Mutating a minibinder against a polymerase beta nucleotidyltransferase domain

The surface this binder covers is a mostly helical face of a polymerase beta nucleotidyltransferase domain-containing protein from Nitrosomonadales, with nonpolar side chains in the middle and charged ones around the edges. All structures here are computer models, and the binding effects drawn from them are predictions that no experiment has checked.

Target sequence: MWKAVAAWVDAEGIAPVVLYLHGSRGTDWQRAESDWDFAVLCDQPLAWTQRMSLIDGLSRALDGSTIDLADLRQCDTVFAAHLVSEGEAIYIGDEAARQRFEMLALAKYARLNEERHDILNDIRQRGTVYLATGQA

Starting binder: MSALTRFIDVVLRLIRAFDLKDPEALRRAMDELEEIARGMDLDEITTKFIRRLKRWARNFLRRNDDEDEA

Modelled complex:
């Protein structure tokens, strides 16, 4: 099924920790017109050429479909949390490293949500819609 | 200690329990995670993470039971 990942591993010498398939419909990160949305985790961030090589291989394996590929080493916190929570792991090269990454992603996501709550509470307490408003 | 600080601490303890392959530590950390989560207003993303963590812990504990039988 996932011969494209195996071919990429052989060509680049870098085995992915995990490759996710995820649904982009109804998310803030949805890109227009992609047929398949993937996210990949490797030990290091992917060089642009490595990313394009994987996209090309996946597209060929999926009958020329349009591919969107996110590099989880280079995503923002909210996007990464969404991907690992919603995605289906279709290739796992290192289960322990995948689990560690996901648990760390959860911890980062939780901290970000606390910062958001602080901002929303400040707005509610002051009764203003402007965060830049001076007050006493 | 805030609920956020407890939550992050429990997640870090889960990472350690999986690294050490320690079933008792894993059970304890998962029990505390569920307790903390019950008291929090969780969004869908966090809820799905916790569900996945529960599945991983269950699979690990089942494997240890099978090894004990061998």
């Amino acid at each position: 099924m996932w011969k494209a990942v195996a071919a990429w591993v052989d060509a680049e010498g870098i085995a992915p920790v995990v490759l996710y398939l995820h649904g982009s419909r109804g998310t803030d990160w949805q890109r227009a017109e992609s047929d398949w949305d993937f996210a990949v985790l490797c030990d290091q961030p992917l060089a642009w050429t490595q990313r394009m090589s994987l996209i090309d291989g996946l597209s060929r394996a999926l009958d020329g479909s349009t591919i969107d590929l996110a590099d989880l080493r280079q995503c923002d916190t909210v996007f990464a949390a969404h991907l690992v929570s919603e995605g289906e792991a279709i290739y796992i090269g290192d289960e322990a490293a995948r689990q560690r990454f996901e648990m760390l992603a959860l911890a980062k996501y939780a901290r970000l949500n606390e910062e958001r709550h602080d901002i929303l509470n400040d707005i509610r307490q002051r009764g203003t819609v402007y965060l830049a408003t001076g007050q006493a | 200690m805030s609920a956020l600080t407890r939550f992050i601490d429990v997640v870090l303890r889960l990472i350690r329990a999986f690294d050490l392959k320690d079933p008792e530590a894993l059970r304890r950390a998962m029990d505390e995670l569920e307790e903390i989560a019950r008291g929090m207003d969780l969004d869908e993303i966090t809820t799905k993470f916790i569900r996945r963590l529960k599945r991983w812990a269950r699979n690990f504990l089942r494997r240890n039971d099978d090894e004990d039988e061998a």

The binder has 70 residues, so any higher number belongs to the target. At the start, its first helix lays Leu4, Phe7, Val11, Ile15 and Phe18 along the target helix running from Arg100 to Glu114. Its third helix puts Ile45 and Phe49 near Ala81, with Lys48 and Arg52 reaching for Glu86 and Glu102. Each round mutates the parent sequence, meaning the best binder so far, and is compared with it.

Round 1 tries L14Y/F18V, and computed binding goes down sharply. In the parent, Phe18 rests on the target's Met103 and Leu14 only grazes it. The variant cannot be placed reliably on the target. Valine may leave Met103 poorly covered, or tyrosine may crowd the first helix, but the two effects cannot be separated.

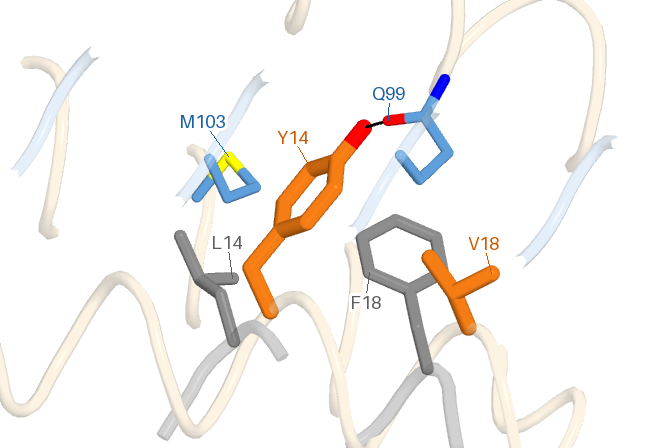
L14Y/F18V near the target's Gln99 and Met103, with old side chains in gray, new ones in orange and target residues in blue. Here and below, any dashes link polar atoms that lie close in one sampled model; a bond that most other predictions lack is treated as absent in the text.

In round 2, S2N is predicted to be neutral. Ser2, in the binder's opening loop, has no lasting contact, and asparagine merely brushes Glu114. Swapping small polar residues at this edge seems to matter little, and the parent stays.

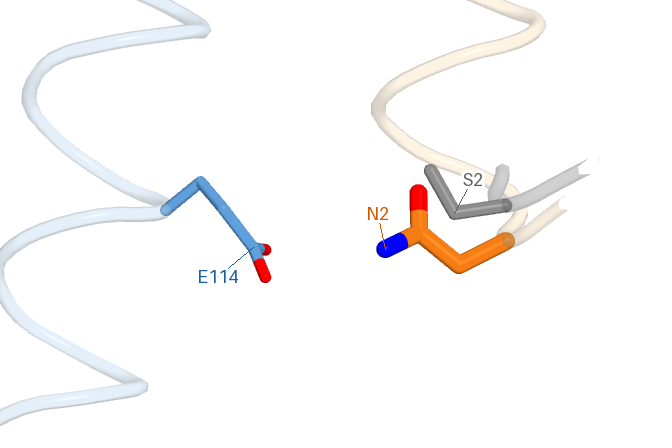
S2N beside the target's Glu114.

Round 3 combines F7V/I45D/K48F, which is predicted to be strongly deleterious. The parent's Phe7 lies on Leu106 and Ala110, Ile45 sits against Ala81, His82 and Tyr109, and Lys48 forms a salt bridge with Glu86. No dependable complex emerges for the variant. Shrinking a hydrophobic contact, putting a charge into another and removing an ion pair could each contribute.

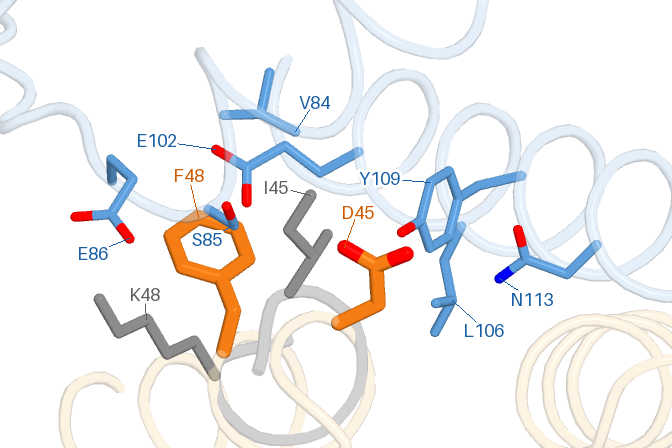
I45D/K48F overlaid on the parent's pose, with the target's Ser85, Glu86, Leu106 and Tyr109.

With L4Y in round 4, computed binding goes up. Leu4 touches Ala110, Arg111 and Glu114, whereas tyrosine lies farther along the target helix, against Asn113, Glu114 and His117. Ser2 also gains a hydrogen bond to Glu114, although the Ile15 contact with Arg100 and the Thr46 contact with Leu106 fade. This polar stretch probably suits a side chain with a polar end better than it suits leucine. L4Y joins the parent sequence.

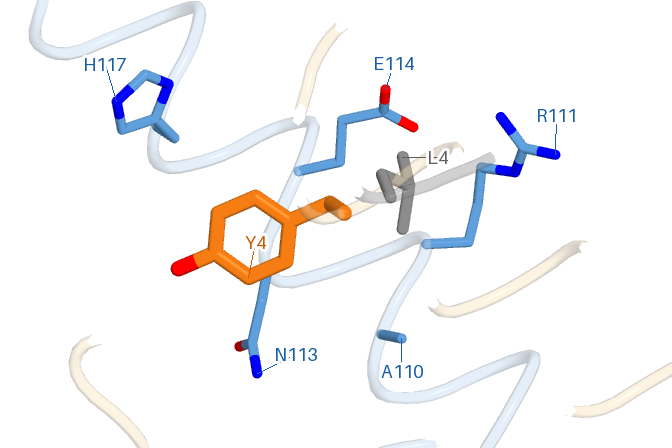
L4Y along the target's Ala110, Arg111, Asn113, Glu114 and His117.

Round 5 tests N59Q, and computed binding is essentially unchanged. Asn59 makes no regular contact from the third helix, and the longer glutamine only just reaches Glu95. The mutation is not kept.

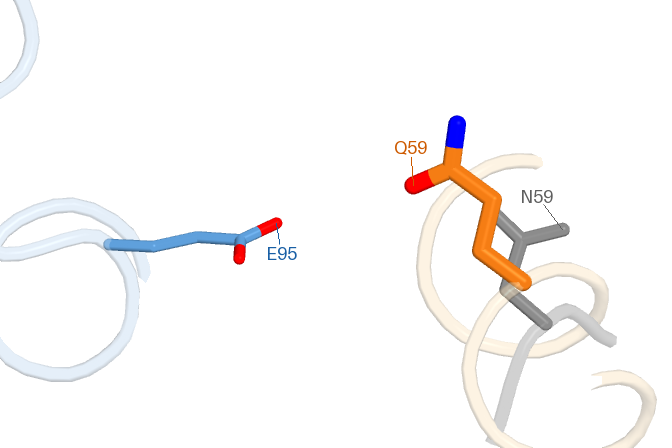
N59Q near the target's Glu95.

F7R/T46S/L53M follows in round 6, with a steep drop in computed binding. The parent has Phe7 on Leu106 and Ala110, Leu53 on Met103, and Thr46 at the fringe of Leu106, Tyr109 and Asn113. The variant's placement is too uncertain to give contacts. A charged arginine on Phe7's nonpolar patch is the likeliest problem chemically, though the two milder swaps may share the cost.

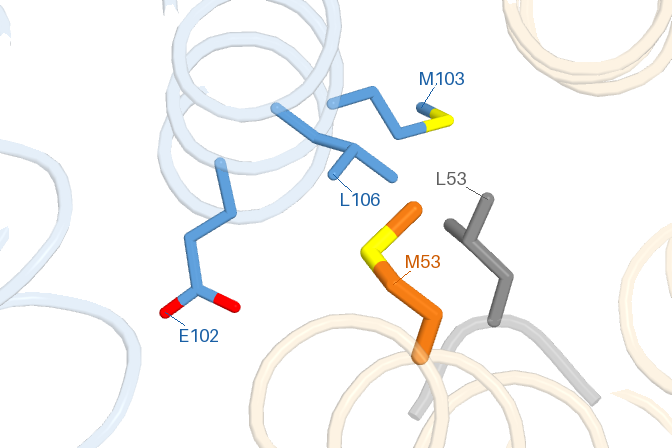
L53M with the target's Glu102, Met103 and Leu106.

For round 7 the mutations are K48R/L53A, and computed binding goes down. Arg48 still lies against Ser85 and adds a hydrogen bond to its backbone, but it loses the salt bridge that lysine makes with Glu86. Ala53 is too short to reach Met103 as leucine does. Either loss could outweigh the new hydrogen bond and Thr46's return to Leu106.

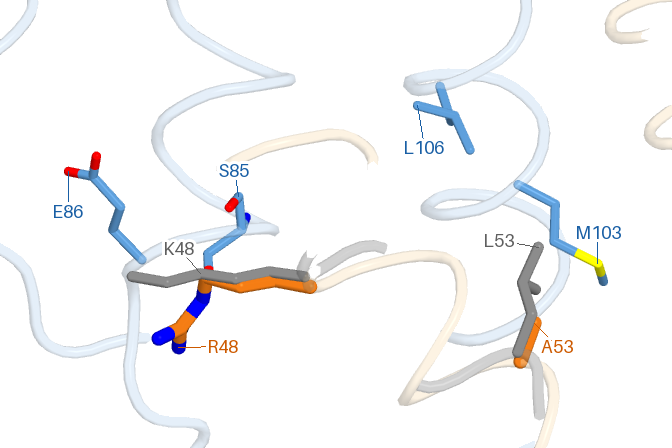
K48R/L53A with the target's Ser85, Glu86, Met103 and Leu106.

Round 8 pairs F49L/N59Q and is predicted to be beneficial. Gln59 makes no lasting contact and is neutral alone on this same parent, so F49L is the probable source. Leucine keeps phenylalanine's contacts with Ala81, Val84 and Leu106 while trading Glu102 for Ser85. Elsewhere, Val11 reaches Ala107, Phe18 reaches Ala96 and Arg52 hydrogen-bonds to the Gly87 backbone, while Arg52 and Trp56 lose packing against Glu102. The smaller side chain may let both helices settle more comfortably. Both mutations are carried forward.

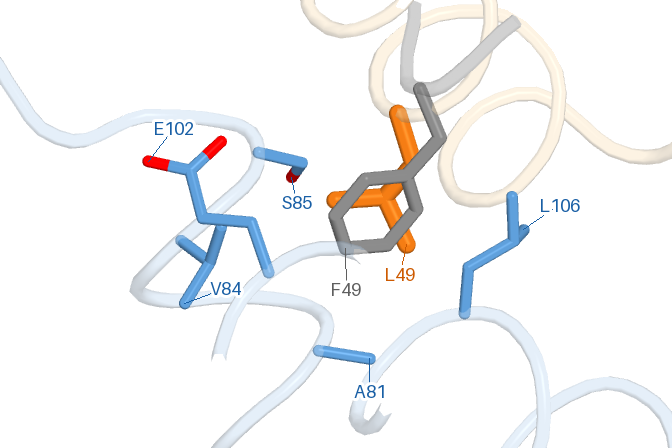
F49L among the target's Ala81, Val84, Ser85, Glu102 and Leu106.

In round 9, V11I/L49I/R52M sends computed binding far down. Ile11 keeps Leu106 and Ala107 and adds Met103, and Ile49 has the same neighbors as leucine. The conspicuous change is at position 52. Arginine hydrogen-bonds to the backbone of Val84 and Gly87 and forms a salt bridge with Glu102, while methionine only skims Val84 and Glu102. Losing that polar network is a plausible cause, though the isoleucines may also fit less well than their contacts suggest.

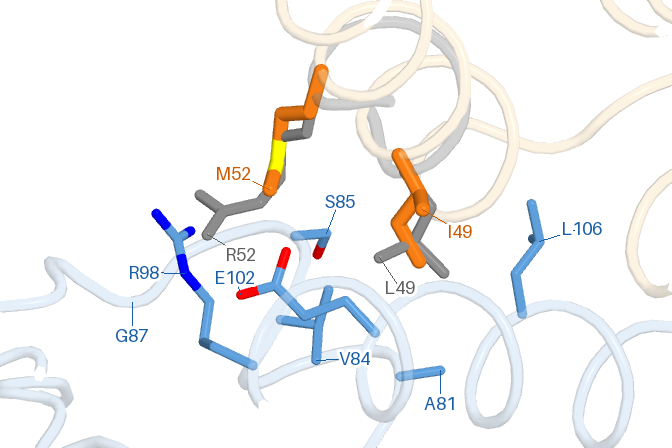
L49I/R52M with the target's Ala81, Val84, Ser85, Gly87, Glu102 and Leu106.

Round 10 makes the single mutation L49Y, predicted to be highly deleterious. Tyrosine keeps Val84, Ser85 and Leu106 but leaves Ala81, reaching over to Glu102 and hydrogen-bonding to the backbone of Glu102 and Met103. Val11 loses Ala107 as well. Since phenylalanine is workable here, the ring alone is an unlikely explanation. More probably, the added hydroxyl makes the residue too long and polar for this pocket, despite its hydrogen bonds.

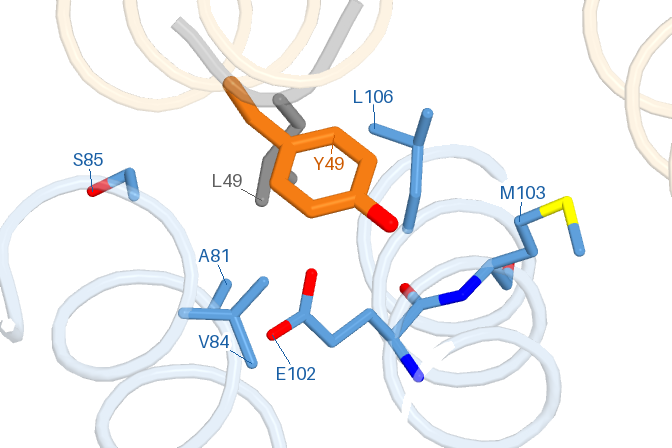
L49Y among the target's Ala81, Val84, Ser85, Glu102, Met103 and Leu106.

S2N/I8A/L12E comes in round 11, and computed binding rises. Leu12 has only a glancing contact with Ala107, but glutamate forms a salt bridge with Arg111, and the binder's Asp9 now does too. Ala8 still touches Ala110 and Arg111 with less bulk than isoleucine, and Thr5 comes against Glu114. Position 2 switches its hydrogen bond from Glu114 to Asp118. Acidic partners for Arg111, perhaps given room by the alanine, are a reasonable explanation, but no mutation is isolated on this parent. All three are kept.

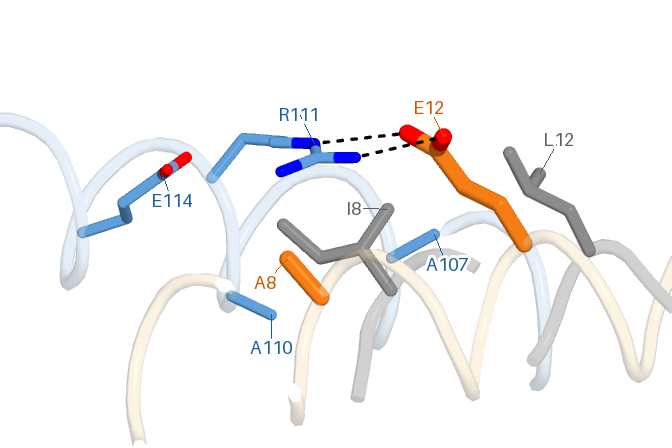
I8A/L12E facing the target's Ala107, Ala110, Arg111 and Glu114.

Round 12 tries Y4E, with a neutral prediction. Glutamate loses tyrosine's contact with Asn113 but still lies against Glu114 and His117. An aromatic ring therefore seems unnecessary, and reaching this polar patch may be what counts. The parent retains Tyr4.

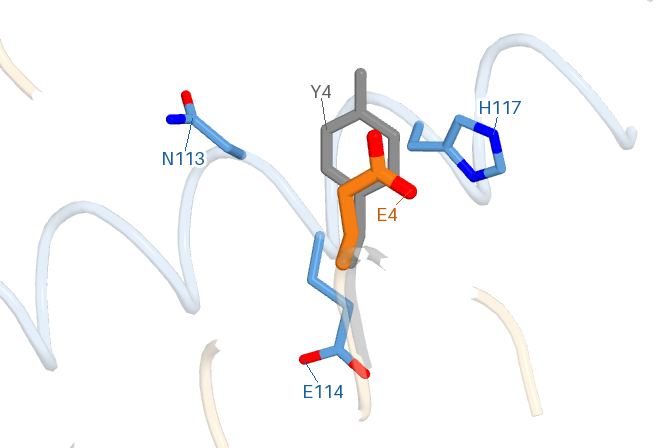
Y4E beside the target's Asn113, Glu114 and His117.

Under D9L/L49F/R52H in round 13, computed binding falls a long way. Leu9 cannot replace aspartate's salt bridge and hardly meets Arg111. Phe49 gives up Ser85 for Glu102 and Ala105, reversing the change from round 8. His52 hydrogen-bonds to Glu102 but lacks arginine's salt bridge and backbone bonds. Each of these could be costly.

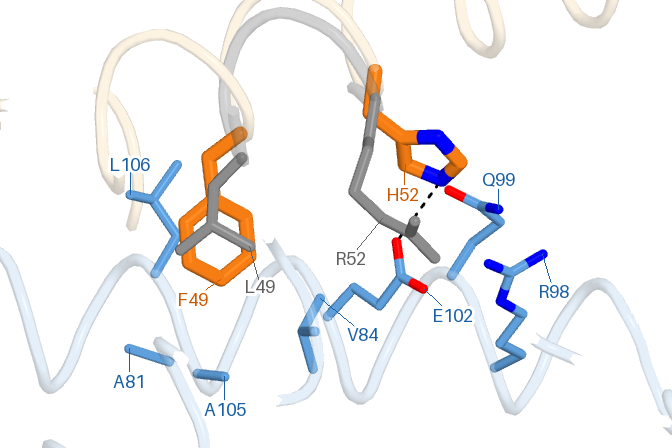
L49F/R52H with the target's Ala81, Val84, Glu102, Ala105 and Leu106.

Round 14 introduces N2Y/L53F/W56S, and the predicted effect is severely deleterious. Tyr2 loses asparagine's hydrogen bond to Asp118. Phe53 spreads beyond Met103 to Glu102 and Leu106, and Ser56 offers Gln99 a hydrogen bond in place of tryptophan's broad face. Meanwhile Ala8 leaves Ala110, and Phe18 leaves Ala96 and Arg100. The bulkier residue 53 may be nudging the first helix away, although losing tryptophan could matter as much.

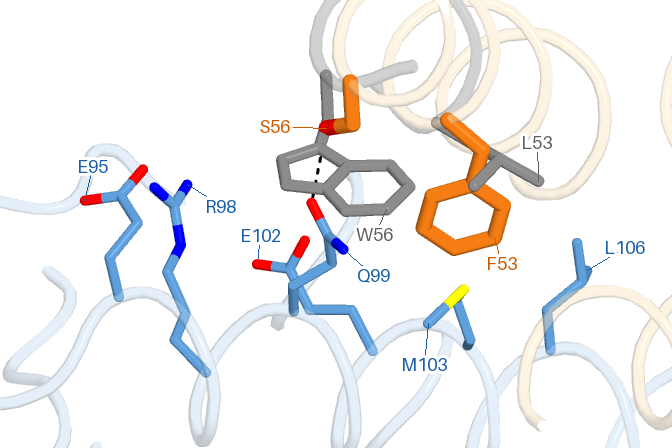
L53F/W56S with the target's Gln99, Glu102, Met103 and Leu106.

The round 15 set, E12R/D43V/R52Y, lowers computed binding greatly. The variant has no trustworthy position on the target, so only the parent's contacts offer clues. Arg12 would put a positive charge where glutamate pairs with Arg111, valine cannot make Asp43's hydrogen bond to Tyr109, and tyrosine cannot reproduce Arg52's salt bridge with Glu102.

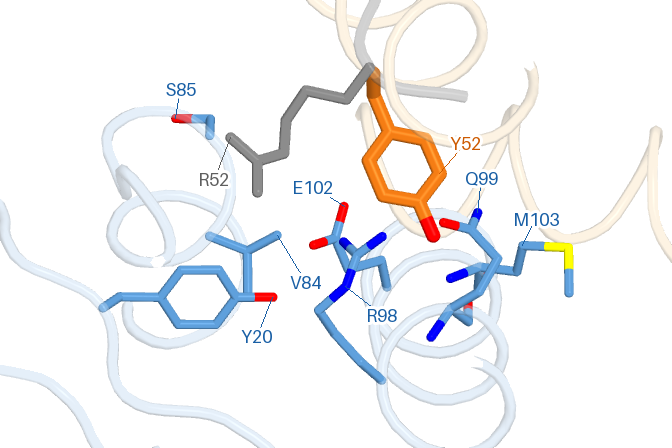
R52Y overlaid on the parent's pose, with the target's Tyr20, Val84, Arg98 and Glu102.

In round 16, A8G/L14F/R52M is predicted to be very deleterious. Met52 lies against Val84 and Glu102 without arginine's polar bonds, and Phe14 gains only a faint contact with Met103. Gly8 replaces alanine's packing on Ala110 and Arg111 with a backbone hydrogen bond to Glu114. The start of that helix appears to shift, since Arg6 now pairs with Asp118 and Tyr4 loses Asn113, Glu114 and His117. Glycine's flexibility may thus add to the cost of losing Arg52.

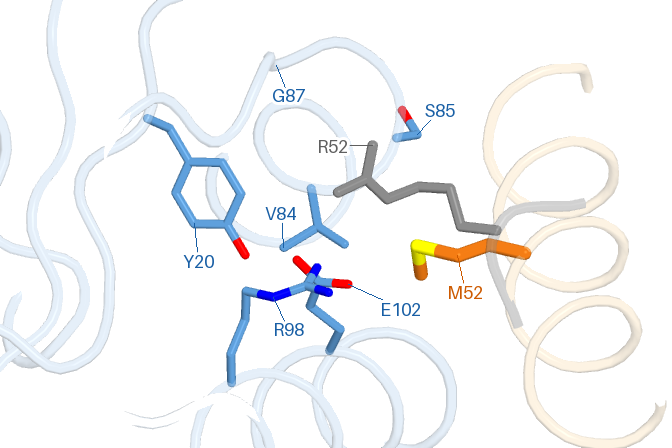
R52M with the target's Val84, Gly87, Arg98 and Glu102.

Round 17 tests Y4H/L49A/R52L, and computed binding goes down heavily. His4 keeps Glu114 and His117, much as the neutral Glu4 does, which points toward the other two mutations. Ala49 retains only Leu106 from leucine's pocket, and Leu52 makes weak contacts and no polar bonds. Trp56 gains Glu102 and Met103, but Phe7 and Val11 slip off Leu106, and Phe18 off Ala96.

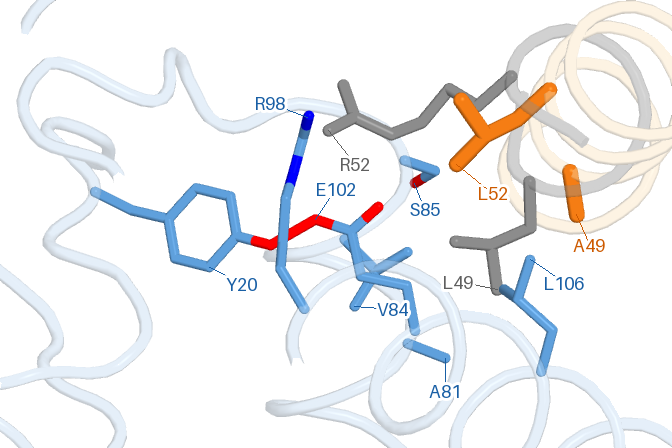
L49A/R52L with the target's Ala81, Val84, Ser85, Glu102 and Leu106.

The best design overall is the round 11 sequence, carrying S2N/L4Y/I8A/L12E/F49L/N59Q. Its computed binding is far above that of the start, and its interface is modeled with confidence.

Final binder: MNAYTRFADVVERLIRAFDLKDPEALRRAMDELEEIARGMDLDEITTKLIRRLKRWARQFLRRNDDEDEA

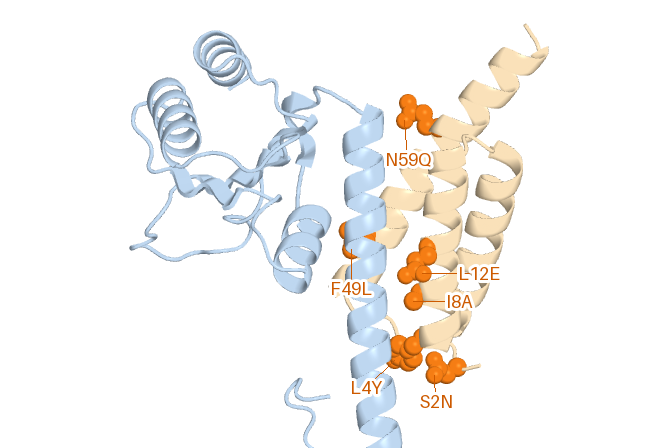
The final complex, with the target in pale blue, the binder in pale orange and side chains that differ from the start as orange spheres.

Taken together, the predictions favor a hydrophobic center with well-matched sizes. Binder position 49 does best with leucine against the target's Ala81, Val84, Ser85 and Leu106, with phenylalanine less favored and tyrosine clearly one to avoid. Phe7, Val11, Ile15, Phe18 and Leu53 cover the strip formed by Met103, Leu104, Leu106, Ala107 and Ala110, while Ile45 meets Ala81, His82 and Tyr109, and Trp56 lies on Gln99.

Around that center, the models favor complementary polar groups. These are Arg52 for Glu102 and the Val84 and Gly87 backbone, Lys48 for Glu86, Asp19 for Arg100, Asp43 for Tyr109, and acids at positions 9 and 12 for Arg111, with a small alanine at 8. Position 4 suits a polar-ended side chain that reaches His117, and positions 2 and 59 look tolerant of conservative swaps. Every variant lacking Arg52 has much lower computed binding, though always alongside other mutations. With the same caution, the predictions argue against charges at positions 7 and 45, a positive charge facing Arg111, glycine at 8, and trimming the central hydrophobic side chains.